# Mutating a minibinder against a YceI-like domain

The target is a lipid/polyisoprenoid-binding YceI-like domain-containing protein from Chloroflexota.

Target sequence: MSISRLRQPTLTADFFTGSHRFSASVVLQNRRLTDILNDRLTDFLHIKDVYVSRINNPGEILGTYKTATLLKPHITFVALPTEADGLSKEHKYNTFSKSTEEIFITLPSFEISGRLEIIGKLDLKAILTIGTTKFMPIFQGNAVNALYPSVTFSGPVLLVNKVAVELFSVIEHG

Starting binder sequence: MEVSIEAIKDFILFMIRFLIEIANSGFLSKADLRELREAVKKAKALGIDLSELEEDLREIFEEAEQ

Structure prediction before any mutation:
Amino acid sequence: MSISRLRQPTLTADFFTGSHRFSASVVLQNRRLTDILNDRLTDFLHIKDVYVSRINNPGEILGTYKTATLLKPHITFVALPTEADGLSKEHKYNTFSKSTEEIFITLPSFEISGRLEIIGKLDLKAILTIGTTKFMPIFQGNAVNALYPSVTFSGPVLLVNKVAVELFSVIEHG
Amino acid sequence: MEVSIEAIKDFILFMIRFLIEIANSGFLSKADLRELREAVKKAKALGIDLSELEEDLREIFEEAEQ
């Protein structure tokens, strides 16, 4: 085994910019995807088994690549197919004090709706502050392509890059 | 950039598996369902073997008809 690498566990997700979707896998290395995305030590994400498509025609691929580097600041959001594999360990420990709010977010090219879990009182400054959490999880998320609204992407969790947020609003009922 | 037929088939199967996983998590939207129907149509047209996925697909499509 001295010259070969053992395959590491991977997570498959859709990574979005303002124009493209990169359907790809990330080697987790005993971390959750949110931990990798929020890591301040690097601005890049190594992805593998990559399918490239345009956000206005997601059923058609433009190319495939065995490996690629995706720069984290250009990722506007990530769509996860399951809840458990992408979220940080800290998410688990805060469940007893959480409430949820329905929210609306705009990003370049996308309108996102879903649910944000909030600890304590709603505070928009605290939510949008880019401290140790650059990507915020939006549950039961739906991303609508702003120019082609019949094209949407949804999932149990969307990880939204706070840097890319243009408008953030809490939807009131009532 | 040239995309082979084998790459197209692999992508279609990938999309189907990804959308099934979203459905199994309980969050398949109407748009996701439409995308899944189109991907299944393409898979059948290209002769992709979906036998491993037929039960999952049947359950998803039957639930969507309710």

All structures and binding effects here are computed predictions, not experimental findings.

## 1. E21R

The binder's Glu21, in helix 1, rests against the target's Pro81 and Thr82. Does E21R tend to improve or spoil predicted binding?

It tends to spoil it, and the starting design remains the baseline. The candidate has no reliable pose, but a longer side chain of opposite charge may fit poorly against this target loop.

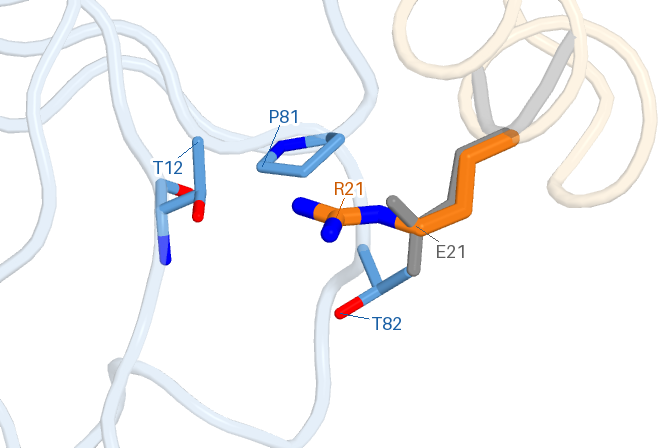
E21R overlaid on the baseline pose near the target's Thr12, Pro81 and Thr82, with the old side chain gray, the new one orange and target residues blue. In every panel, a dashed line is a polar contact in that particular model; the discussion ignores those that don't recur across predictions.

## 2. E21D

E21D shortens the same side chain beside the target's Pro81 and Thr82 while keeping its charge. Is predicted binding lower or higher afterward?

Lower, again with uncertain placement. Negative charge alone is evidently not enough, and glutamate's extra methylene may provide the reach needed to lie against the loop.

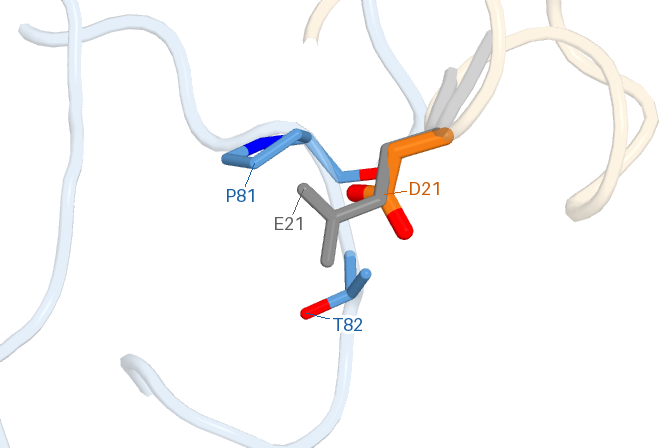
E21D overlaid on the baseline pose, with the target's Pro81 and Thr82.

## 3. F14K

The binder's Phe14, in helix 1, contacts Thr12, Ser23 and Tyr51 on the target's strands. What does F14K do to predicted affinity?

It reduces it, and no convincing complex emerges. A flexible, charged lysine is probably a poor substitute for a flat ring next to the target's tyrosine.

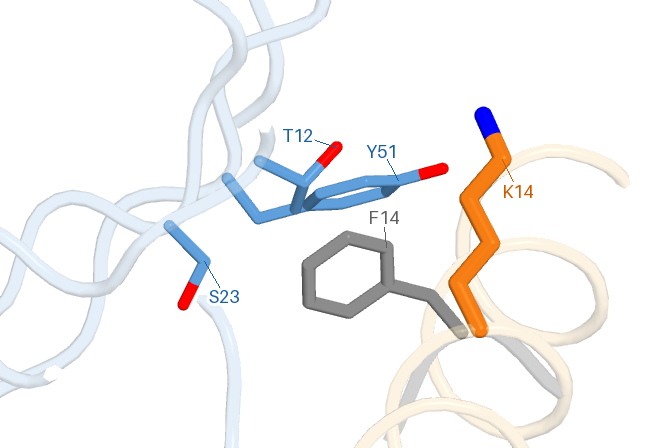
F14K overlaid on the baseline pose, with the target's Thr12, Ser23 and Tyr51.

## 4. I22G

The binder's Ile22, also in helix 1, sits against the target's Pro81 and Pro156. Could I22G weaken the interaction?

Yes, it is predicted to, and the binding mode becomes uncertain. Glycine offers the prolines no nonpolar side chain, and its flexibility may also loosen the helix.

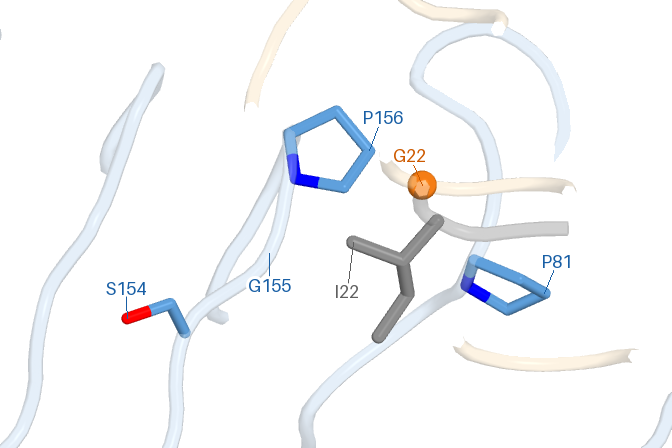
I22G with the target's Pro81, Ser154, Gly155 and Pro156.

## 5. F14H

F14H puts a smaller, polar ring where the binder's Phe14 meets the target's Thr12, Ser23 and Tyr51. Does it enhance predicted binding?

Yes, greatly, and this candidate becomes the baseline. His14 keeps the contacts with Ser23 and Tyr51 but loses Thr12, which does not by itself explain so large a gain. Unlike lysine, histidine preserves a flat ring, and it may suit the neighboring hydroxyl groups better than phenylalanine does.

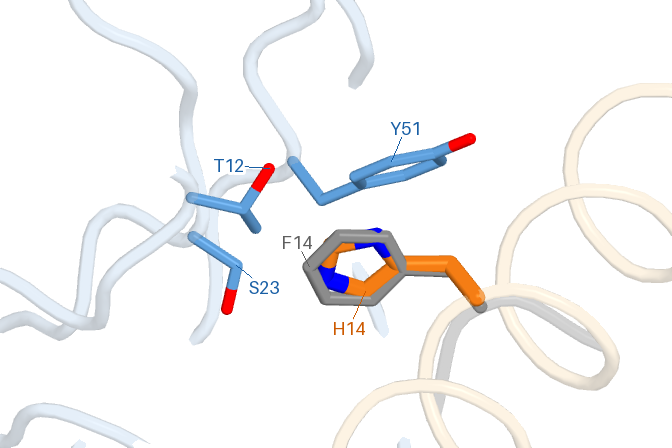
F14H with the target's Thr12, Ser23 and Tyr51.

## 6. F11L

The binder's Phe11, in helix 1, nestles against the target's Tyr51, Gly59 and Ile61. Does F11L tend to improve or spoil binding in the model?

It spoils it badly, leaving no dependable pose. Leucine is still hydrophobic, so the patch probably needs the breadth of the phenyl ring as well.

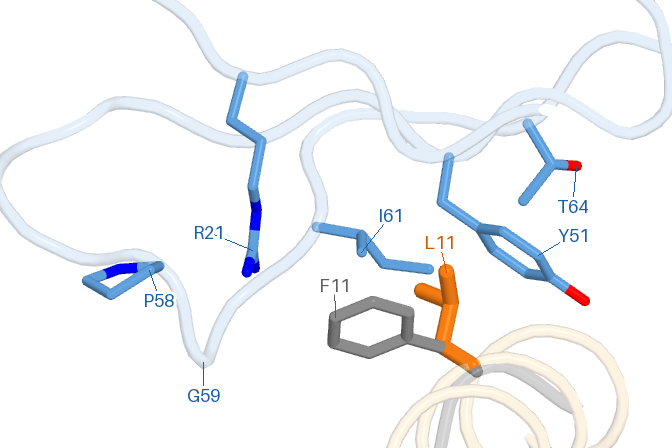
F11L overlaid on the baseline pose, with target residues including Tyr51, Gly59 and Ile61.

## 7. D32Y

The binder's Asp32, in helix 2, hydrogen-bonds to the target's Ser154. Is predicted binding lower or higher after D32Y?

Much lower, and the model cannot place the binder with confidence. The aspartate's hydrogen bond is given up, but the trouble may be tyrosine's bulk so close to the target strand.

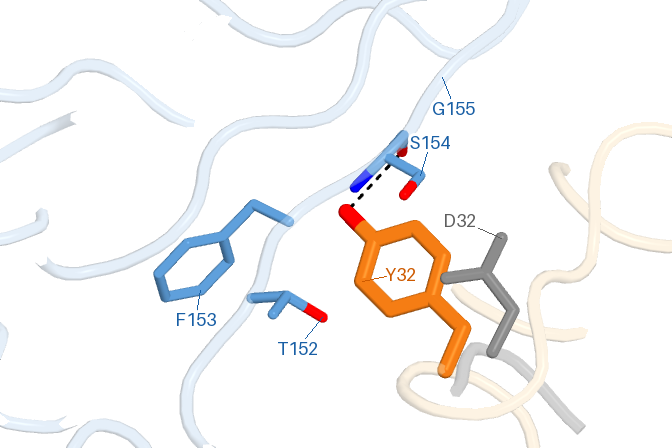
D32Y with the target's Thr152, Phe153, Ser154 and Gly155.

## 8. F18N

The binder's Phe18, in helix 1, covers the target's Thr12, Ala13, Asp14 and Pro81. What does F18N do to computed affinity?

It reduces it sharply, and the docking is uncertain. A small polar amide probably cannot span the strand and the proline as the ring does.

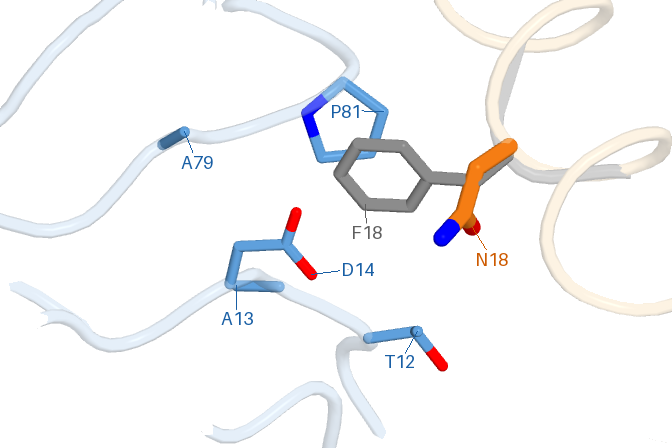
F18N overlaid on the baseline pose, with the target's Thr12, Ala13, Asp14, Ala79 and Pro81.

## 9. F18E

F18E replaces the same ring, over the target's Thr12, Ala13, Asp14 and Pro81, with an acid. Could it weaken the interaction?

Yes, the predicted loss is large, and no clear pose results. Besides losing nonpolar surface, the binder would bring a negative charge toward the target's Asp14.

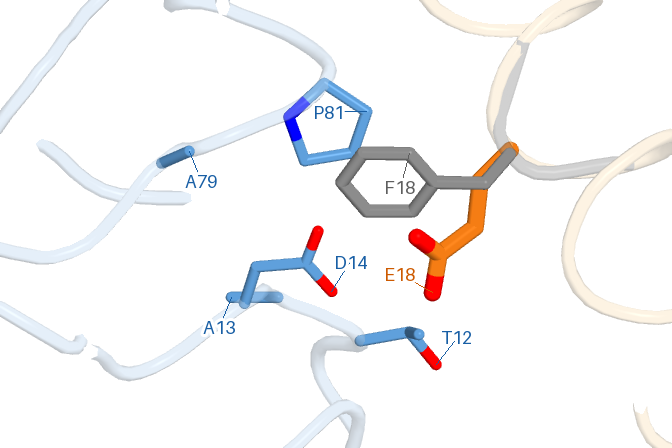
F18E overlaid on the baseline pose, with the target's Thr12, Ala13, Asp14, Ala79 and Pro81.

## 10. F27L

The binder's Phe27, in the loop after helix 1, lies against the target's Gln140, Ser154, Gly155 and Pro156. Does F27L enhance predicted binding?

No, it greatly reduces it, and the arrangement of the complex is in doubt. A flat ring can lie closely over glycine and proline, which branched leucine probably does less well.

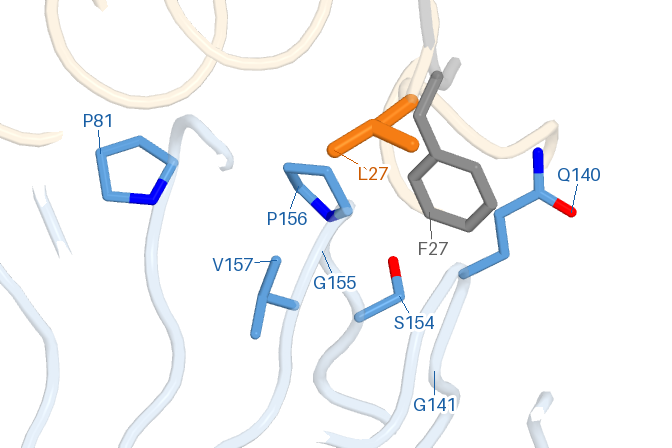
F27L overlaid on the baseline pose, with target residues including Gln140, Ser154, Gly155 and Pro156.

## 11. F18Y

F18Y adds a hydroxyl to the binder ring that covers the target's Thr12, Ala13, Asp14 and Pro81. Does that tend to improve or spoil predicted binding?

It spoils it severely, with no trustworthy pose. The hydroxyl may lack room or a hydrogen-bond partner. Together with asparagine and glutamate, this suggests a site that wants a closely fitted, nonpolar side chain.

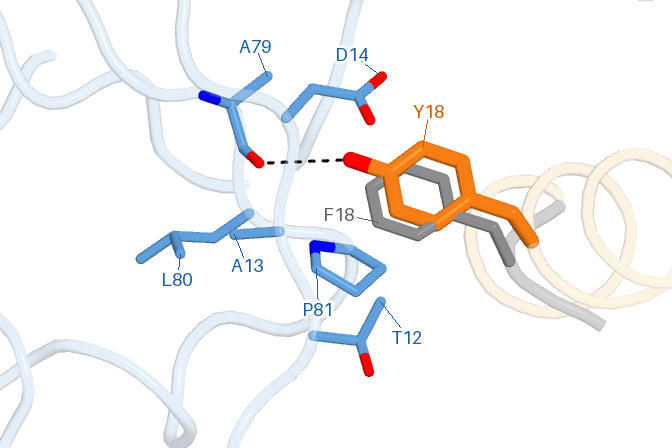
F18Y with the target's Thr12, Ala13, Asp14, Ala79, Leu80 and Pro81.

## 12. A7W

The binder's Ala7, in helix 1, only grazes the target's Tyr51, Ile61 and Thr64. Is modelled binding lower or higher after A7W?

Far lower, and the binder finds no well-defined position. Light contact need not mean spare room: tryptophan may be large enough to wedge the helix away from the target.

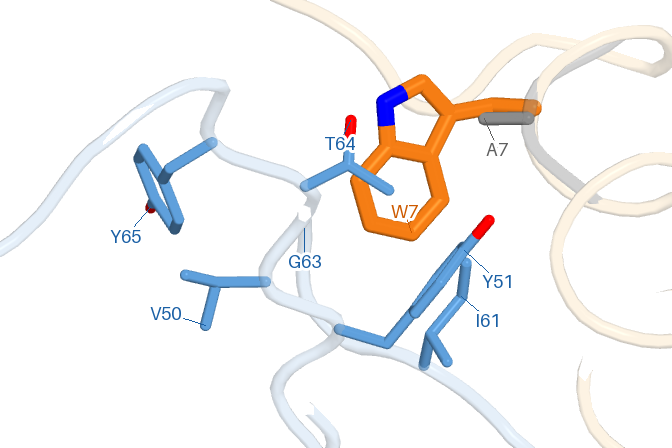
A7W overlaid on the baseline pose, with target residues including Tyr51, Ile61 and Thr64.

## 13. M15R

The binder's Met15, in helix 1, makes no lasting contact with the target. What does M15R do to predicted affinity?

It raises it, and the mutation joins F14H in the baseline. Arg15 forms a salt bridge with the target's Asp14 and a hydrogen bond to its Ser23. These new bonds appear to outweigh both the like charge of the target's nearby Arg21 and the loss of packing between the binder's His14 and Ser23.

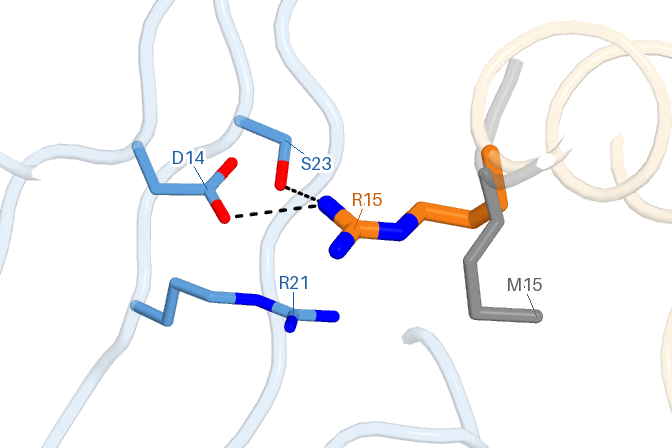
M15R with the target's Asp14, Arg21 and Ser23.

## 14. A31F

The binder's Ala31, in helix 2, just brushes the target's Thr152. Could A31F weaken the interaction?

Yes, the model expects it to, so the baseline stands. Phe31 does pack against the target's Val151 and Thr152, so the contacts do not explain the loss. Accommodating the ring may compromise the fit elsewhere.

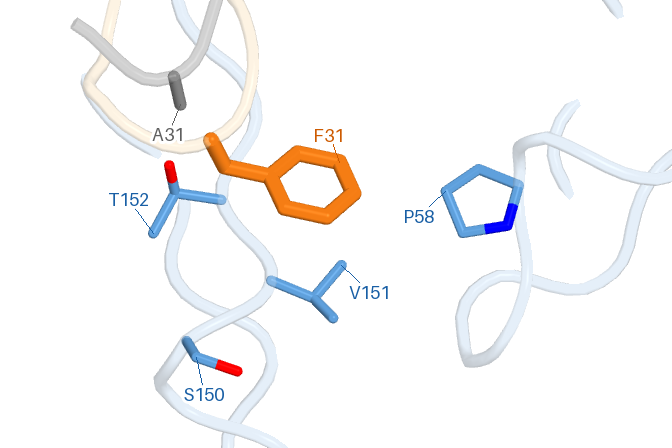
A31F with the target's Pro58, Ser150, Val151 and Thr152.

## 15. F11H

F11H places an imidazole where the binder's Phe11 meets the target's Tyr51, Gly59 and Ile61. Does it enhance predicted binding?

No, it reduces it heavily, and the pose is unresolved. The swap that helps at binder position 14 does not transfer here. Given the leucine result, this patch seems to need a side chain that is both aromatic and hydrophobic.

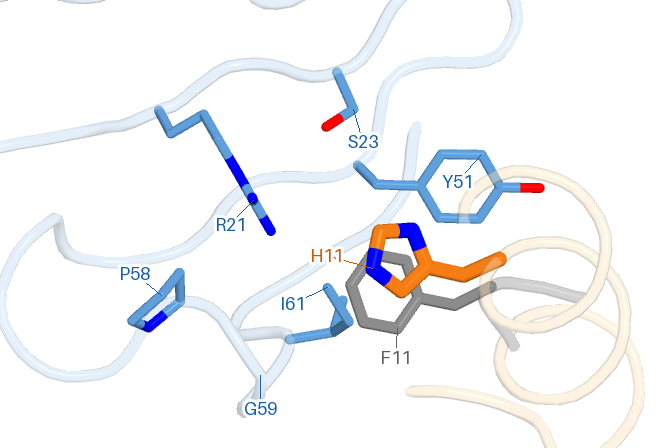
F11H with target residues including Tyr51, Gly59 and Ile61.

## 16. D32P

D32P removes the binder carboxylate that hydrogen-bonds to the target's Ser154. Does it tend to improve or spoil predicted binding?

It tends to improve it, and the baseline now carries F14H, M15R and D32P. Pro32 makes only faint contact with Ser154, and the binder's Ser29 also loses its hydrogen bond to that serine. Meanwhile the binder's His14 gains one to the target's Ser23.

Proline is compact, unlike tyrosine, and may stiffen the start of helix 2 and let the binder settle differently. Losing the aspartate's bond is therefore unlikely to be the whole reason D32Y fares poorly.

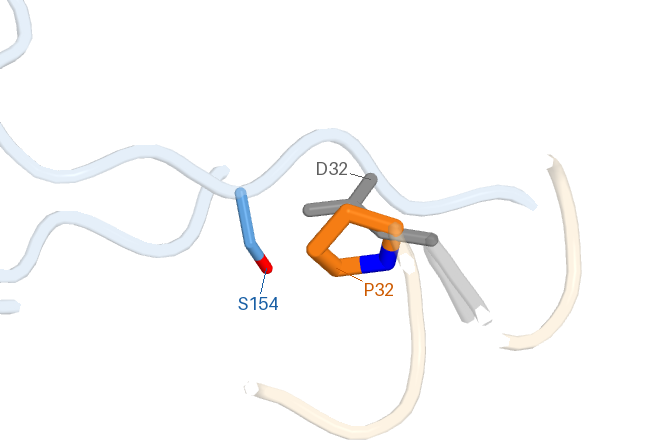
D32P with the target's Ser154.

## 17. S51T

The binder's Ser51, in helix 3, has no persistent target contact. Is predicted binding lower or higher after S51T?

Neither; it is essentially the same, and the mutation is not kept. Thr51 also stays clear of the target, as might be expected of a conservative change away from the interface.

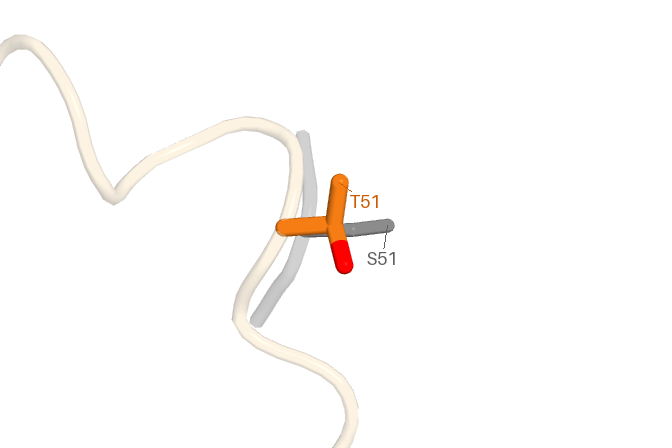
S51T, with no target residue close enough to be drawn.

## What does this target want from a binder?

The best design carries F14H, M15R and D32P. It is predicted to bind far better than the starting design, with a confidently modelled interface.

Final binder sequence: MEVSIEAIKDFILHRIRFLIEIANSGFLSKAPLRELREAVKKAKALGIDLSELEEDLREIFEEAEQ

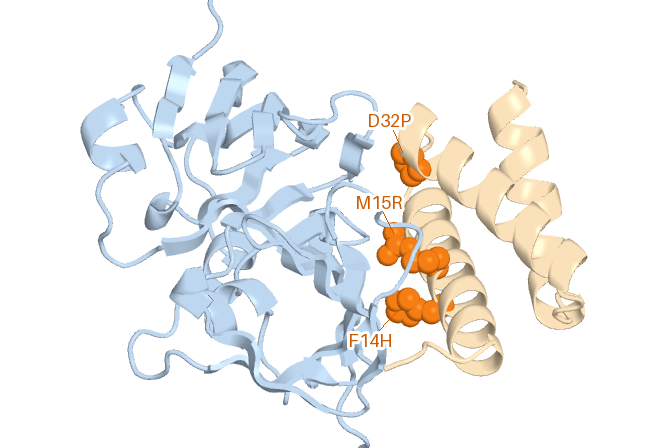
The whole final complex, with the target pale blue, the binder pale orange and the side chains that differ from the start as orange spheres.

The predictions favor three phenylalanines on the binder: Phe11 against the target's Tyr51, Gly59 and Ile61; Phe18 across its Thr12, Ala13, Asp14 and Pro81; and Phe27 over its Gln140 and Ser154 to Pro156. Every replacement tried for these rings brings a large predicted loss.

Beside them, the predictions favor polar groups with specific partners. The binder's His14 packs against the target's Tyr51 and hydrogen-bonds to Ser23, while Arg15 reaches both Ser23 and the target's Asp14. Around the target's Pro81, the binder does best with nonpolar Ile22 and with Glu21, even though that glutamate ends up near the target's acidic Asp85. The binder's Ser25, which was not varied, bonds to the Pro81 backbone.

At binder position 32, compact proline is preferred even at the price of hydrogen bonds to the target's Ser154. The predictions argue against large aromatics at binder positions 7, 31 and 32, lysine at 14, arginine or aspartate at 21, and glycine at 22.